# Substitutions in a minibinder against a Mesorhizobium DUF1330 protein

The target is a DUF1330 domain-containing protein from Mesorhizobium.

Target sequence: MRPKSRGRERARPKEYIVASINVTDPDGFEKYKNAAVEVRKKAGGTLLVNGGRTEAIEGTLHNRIVVIEFDSIEAARTAAAGYLALRHTRGTSAPDYDSVIVEGV

Starting binder sequence: SEEEEIIKKLLEKARILGGLGDKIEKAGKISEEDRKKVLDLVDEIAFIAIKLGSLEVTEALVAIADEKDPKKLKKRIEKLIKIIKAMQ

Predicted complex (target, then binder):
Amino acid sequence: MRPKSRGRERARPKEYIVASINVTDPDGFEKYKNAAVEVRKKAGGTLLVNGGRTEAIEGTLHNRIVVIEFDSIEAARTAAAGYLALRHTRGTSAPDYDSVIVEGV
Amino acid sequence: SEEEEIIKKLLEKARILGGLGDKIEKAGKISEEDRKKVLDLVDEIAFIAIKLGSLEVTEALVAIADEKDPKKLKKRIEKLIKIIKAMQ
């Protein structure tokens, strides 16, 4: 007997910021990281992945992966604007910083 | 209050940026030296502004950081100042 899972109408998908960051100077990156905590909290983001251990499968990603969950695209955009406004604070500590907002299921 | 002090500091820095914007507009170009000063001030203002969580302020700062035209840059800085004043 299958449960009636199709009845999850009207639930909005979450939104995610996914970042792949080449941190070459961890000490120099700390100033940005500390400010970025405030950006995430003010936007209501939930930190799911924060530079944890990685195991490469294929392709090339940077050494630090971050995944943040948001309840709406508006919240994700608020956070993204904050991260962009702070980007010069990174200096040369993270020369490659790739990120995207992506809709969840 | 703490919020009032944050907004006061934010406006102080934004007005310094306003003066730089006036200089740049009169010069008709954004020199490398002035670009660096603009970006340094944007960083300073952003550090203060994230304590308020204002999307409007942060979007205005991003627009300033990306603007390459002297006349448009001045207008964007004026907009930032108006946004901050409205918070008082």

All structures and binding outcomes described here are computed predictions, and none has been measured.

## 1. Leu61→Gly

Consider Leu61→Gly, which is predicted to worsen binding. Leu61, in the binder's third helix, only grazes the target's Ala85, yet the candidate has no reliable pose. Glycine removes the side chain and favors helices poorly, so it may loosen the binder itself.

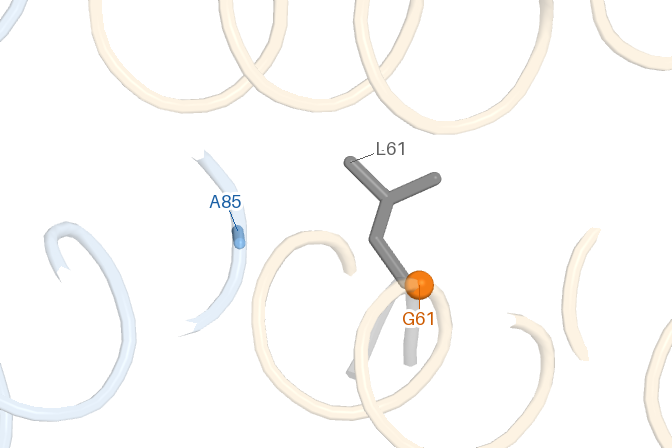
Leu61→Gly beside the target's Ala85, with the old side chain gray, the new one orange and target residues blue. Here and below, any dashes link polar atoms that lie close in one sampled model; the text counts only contacts that most of the models share.

## 2. Val62→Leu

The predicted outcome of Val62→Leu is a loss of binding. Val62, also in helix 3, rests against the target's Leu84 and Ala85. With leucine the binder cannot be placed confidently, suggesting little room for a longer side chain.

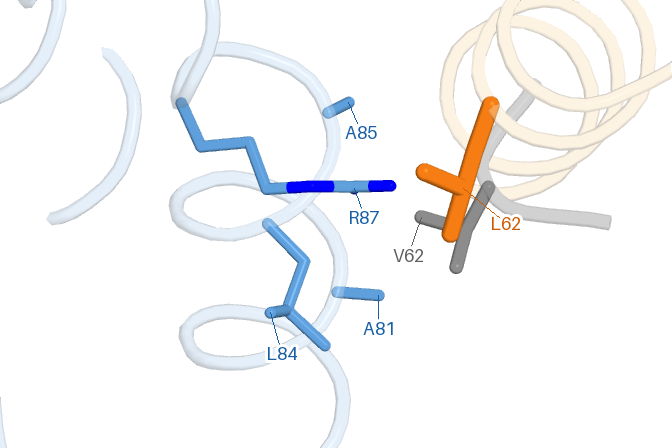
Val62→Leu with the target's Ala81, Leu84, Ala85 and Arg87.

## 3. Phe47→Trp

The Phe47→Trp variant shows reduced binding in the model. From helix 2, Phe47 contacts the target's Lys31, Ala35, Leu86 and Thr89. Tryptophan leaves the pose uncertain, perhaps because its double ring is too bulky here.

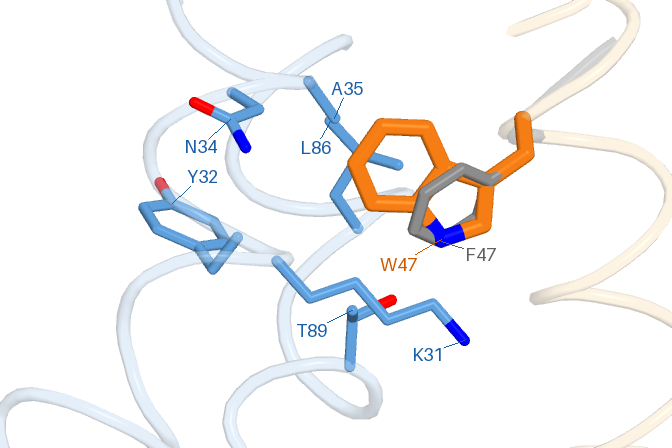
Phe47→Trp, laid onto the earlier pose, near the target's Lys31, Ala35, Leu86 and Thr89.

## 4. Gly53→Lys

As far as predicted binding goes, Gly53→Lys is detrimental. Gly53 lies in a binder loop, just brushing the target's Lys42, and the candidate finds no dependable pose. Lysine may repel that like-charged neighbor or restrict a turn that needs glycine's flexibility.

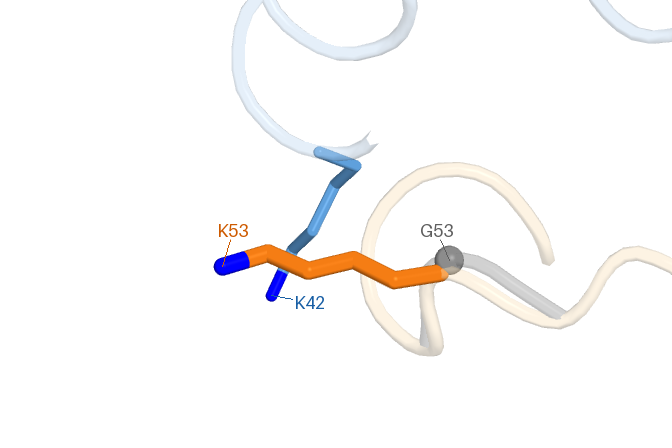
Gly53→Lys, laid onto the earlier pose, beside the target's Lys42.

## 5. Ala46→Met

For Ala46→Met, the prediction is a large loss of affinity. Ala46, in helix 2, sits against the target's Ala85 and Leu86. No convincing complex emerges with methionine, which probably cannot fit where a single methyl group allows close approach.

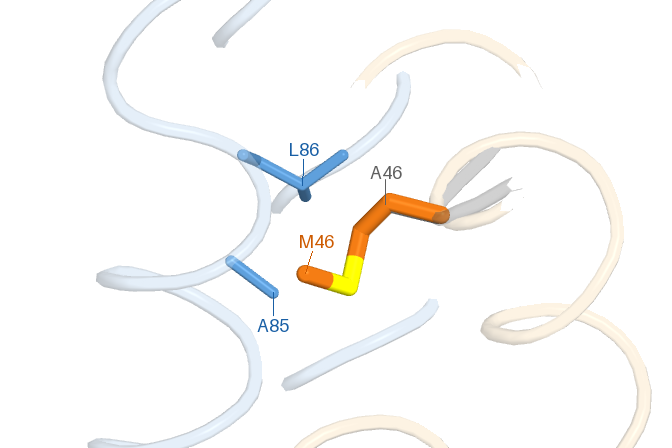
Ala46→Met, laid onto the earlier pose, against the target's Ala85 and Leu86.

## 6. Glu59→Arg

Should Glu59→Arg be made, recognition of the target is expected to deteriorate. Glu59, in helix 3, makes only marginal contact with the target's Ala81, and arginine leaves the pose unresolved. Reversing the charge near the target's Arg77 may be unfavorable, though no contact establishes this.

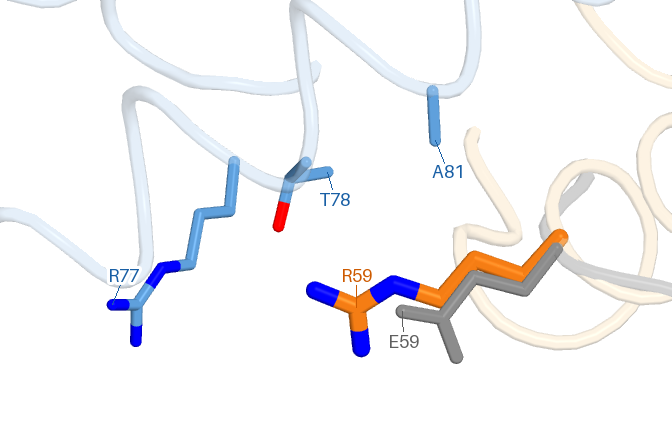
Glu59→Arg, laid onto the earlier pose, near the target's Arg77, Thr78 and Ala81.

## 7. Leu61→Lys

Consider Leu61→Lys, which is predicted to worsen binding greatly. The light contact with the target's Ala85 gives way to an uncertain pose. Since lysine suits helices better than glycine yet also fares badly, the position probably needs nonpolar bulk, possibly for the binder's own core.

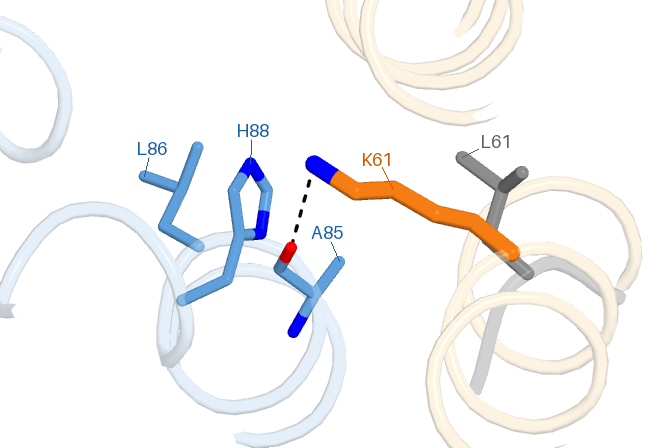
Leu61→Lys with the target's Ala85, Leu86 and His88.

## 8. Phe47→Lys

The computed outcome of Phe47→Lys is weaker binding. The ring that meets the target's Lys31, Ala35, Leu86 and Thr89 is gone, and no trustworthy pose remains. A positive charge plausibly suits neither the nonpolar Leu86 nor the like-charged Lys31.

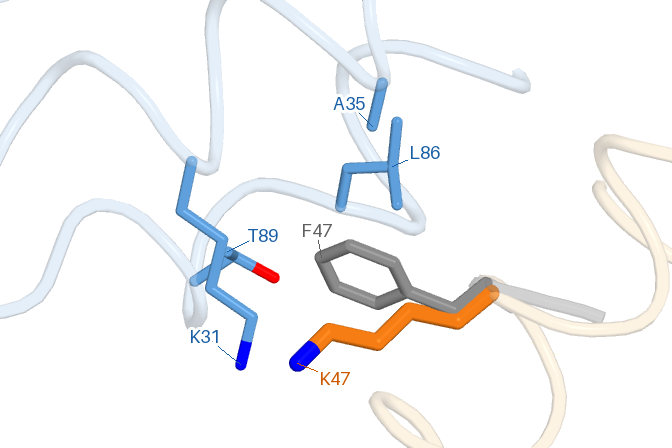
Phe47→Lys, laid onto the earlier pose, near the target's Lys31, Ala35, Leu86 and Thr89.

## 9. Ala65→Glu

The Ala65→Glu variant shows reduced predicted binding. Ala65, in helix 3, skims the target's Arg87 and His88. Although glutamate could in principle pair with the arginine, the binder is no longer placed reliably, so a larger, charged group may be hard to accommodate.

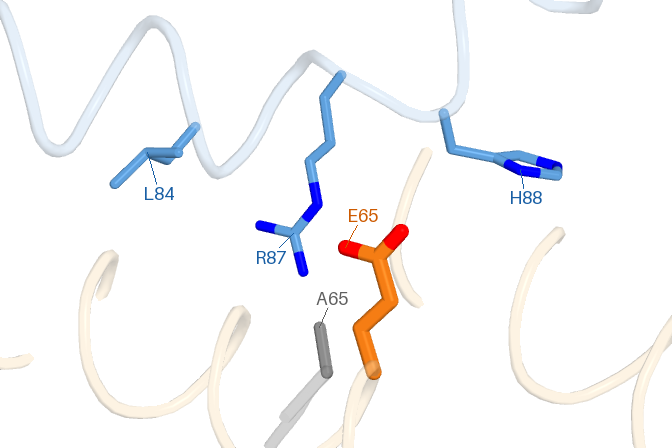
Ala65→Glu with the target's Leu84, Arg87 and His88.

## 10. Ile50→Gln

For modelled binding, Ile50→Gln is detrimental. Ile50, in helix 2, lies against the target's Glu38, Val39 and Leu86. Glutamine yields no dependable pose, possibly because its polar amide is a poor partner for the valine and leucine.

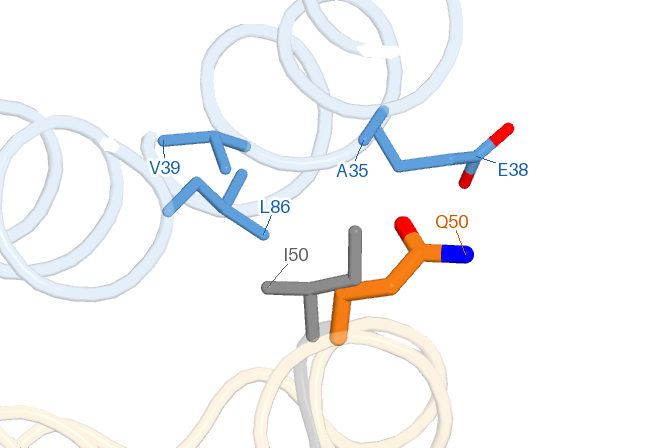
Ile50→Gln, laid onto the earlier pose, near the target's Ala35, Glu38, Val39 and Leu86.

## 11. Asp66→Ser

For Asp66→Ser, the prediction is a loss of affinity. Asp66, in helix 3, forms a salt bridge with the target's Arg87. Neutral serine cannot supply that charge pairing, which may explain why the pose becomes doubtful.

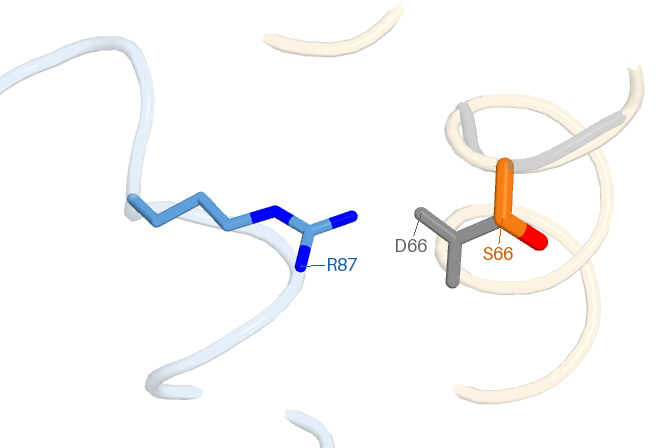
Asp66→Ser, laid onto the earlier pose, beside the target's Arg87.

## 12. Ile50→Met

Should Ile50→Met be made, recognition of the target is expected to improve greatly. The pose shifts: whereas isoleucine meets the target's Glu38, Val39 and Leu86, methionine keeps Val39 and reaches Lys42, Thr78 and Gly82. Flexible like glutamine but nonpolar, it may adapt better to the surface between these target helices.

The binder's Asp43 exchanges packing against the target's His88 for a hydrogen bond to it, and also meets Leu86. The binder's Phe47 trades the target's Ala35 for Glu38, while Ala46 loses the target's Ala85. The gain may therefore owe something to the whole rearrangement. This candidate becomes the best design so far.

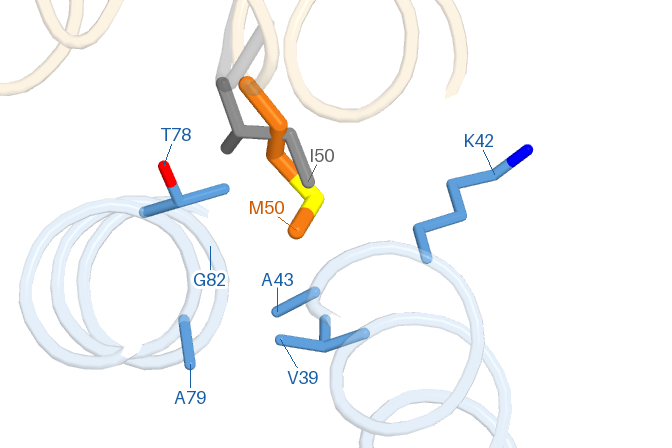
Ile50→Met, with the old binder laid onto the new pose, near the target's Val39, Lys42, Thr78 and Gly82.

## 13. Thr58→Tyr

Consider Thr58→Tyr, made on the Met50 design, which is predicted to improve binding greatly. Thr58, in helix 3, here touches the target's Ala81 and Leu84, whereas tyrosine covers Thr78, Ala81 and Gly82. These small residues plausibly offer a shallow surface for a broad ring.

The pose moves again. The binder's Ala46 regains the target's Ala85, Phe47 exchanges the target's Glu38 and Val39 for Lys31 and Ala35, and Asp43 leaves the target's Leu86. Tyr58 is carried forward with Met50.

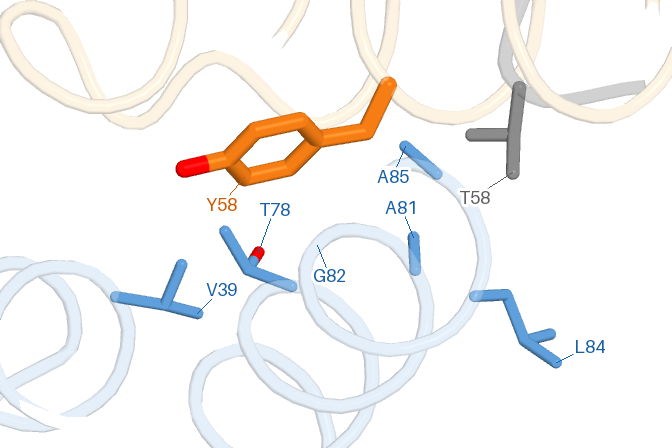
Thr58→Tyr with the target's Thr78, Ala81, Gly82 and Leu84.

## 14. Phe47→Leu

The predicted outcome of Phe47→Leu, on the design with Met50 and Tyr58, is a gain in binding. Of phenylalanine's target partners, Lys31, Ala35, Leu86 and Thr89, leucine keeps only Leu86, while the binder's Tyr58 adds the target's Ala85. A smaller nonpolar residue may let the helices settle better. That would fit the losses with bulky tryptophan and charged lysine, although both were made on the starting design. Leu47 joins the best design so far.

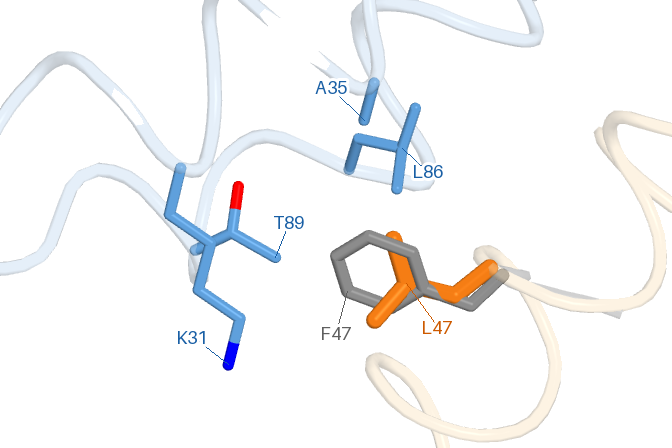
Phe47→Leu with the target's Lys31, Ala35, Leu86 and Thr89.

## 15. Asp66→Glu

The Asp66→Glu variant shows reduced binding in the model. Both side chains form a salt bridge with the target's Arg87, so the contacts do not explain the loss. The longer glutamate may pay more to hold that geometry. Asp66 is retained.

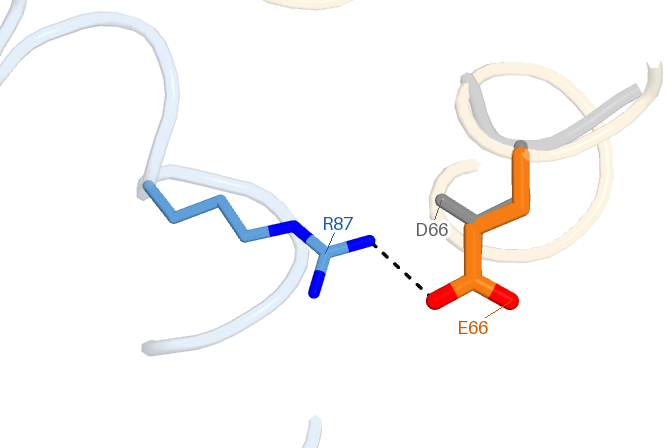
Asp66→Glu beside the target's Arg87.

## 16. Tyr58→Asp

As far as predicted binding goes, Tyr58→Asp is strongly detrimental. Aspartate still touches the target's Ala81, Gly82 and Ala85, but it loses the target's Thr78, as does the binder's Leu55. A short, charged group probably covers this largely nonpolar patch poorly and is costly to bury. Tyr58 is retained.

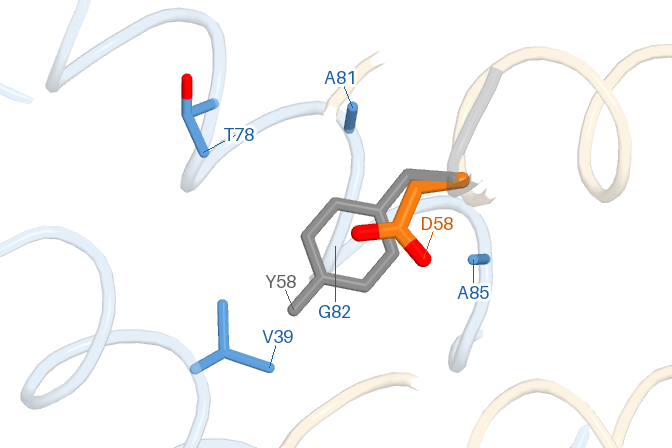
Tyr58→Asp with the target's Thr78, Ala81, Gly82 and Ala85.

## What the target wants from a binder

The best design overall is candidate 14, combining Ile50→Met, Thr58→Tyr and Phe47→Leu. It is predicted to bind far better than the starting design, and its interface is modelled with confidence.

Final binder sequence: SEEEEIIKKLLEKARILGGLGDKIEKAGKISEEDRKKVLDLVDEIALIAMKLGSLEVYEALVAIADEKDPKKLKKRIEKLIKIIKAMQ

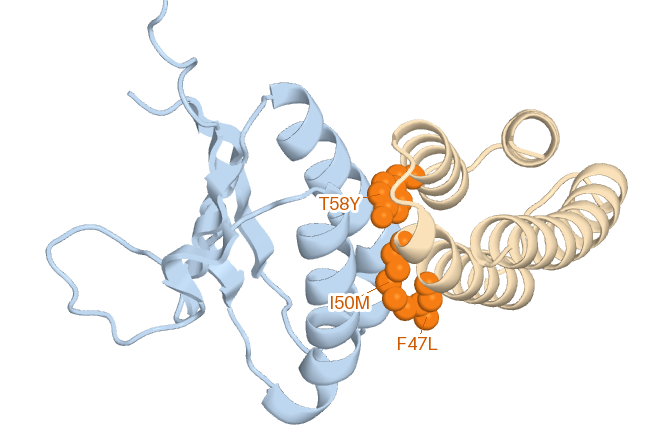
The final complex, with the target pale blue, the binder pale orange and the side chains that differ from the start as orange spheres.

The predictions favor mainly nonpolar coverage of the target's helical surface from Thr78 to Thr89. On binder helix 3, they favor a broad ring at position 58, over the target's Thr78, Ala81, Gly82 and Ala85. Leucine at 61 and compact valine at 62 also meet the target's Ala85, while the short acid Asp66 pairs with the target's Arg87.

On helix 2, they favor tiny alanine at 46 against the target's Ala85 and Leu86, a medium-sized nonpolar residue at 47 against Leu86, and flexible methionine at 50, which finally rests by the target's Ala35 and Glu38. Several contacts are not tested by substitution: the binder's Leu39 and Asp43 with the target's His88, Leu55 with the target's Thr78, and a backbone hydrogen bond between the binder's Lys51 and the target's Lys42.

The predictions disfavor added bulk at binder positions 46, 47 and 62, the charged or polar replacements tried at 47, 50, 58, 61 and 65, glycine at 61, and serine or glutamate at 66. They also argue against positive charge at 53 and 59, near basic target residues. Most of these warnings come from the starting design and from candidates with uncertain poses, so their structural explanations remain inferences.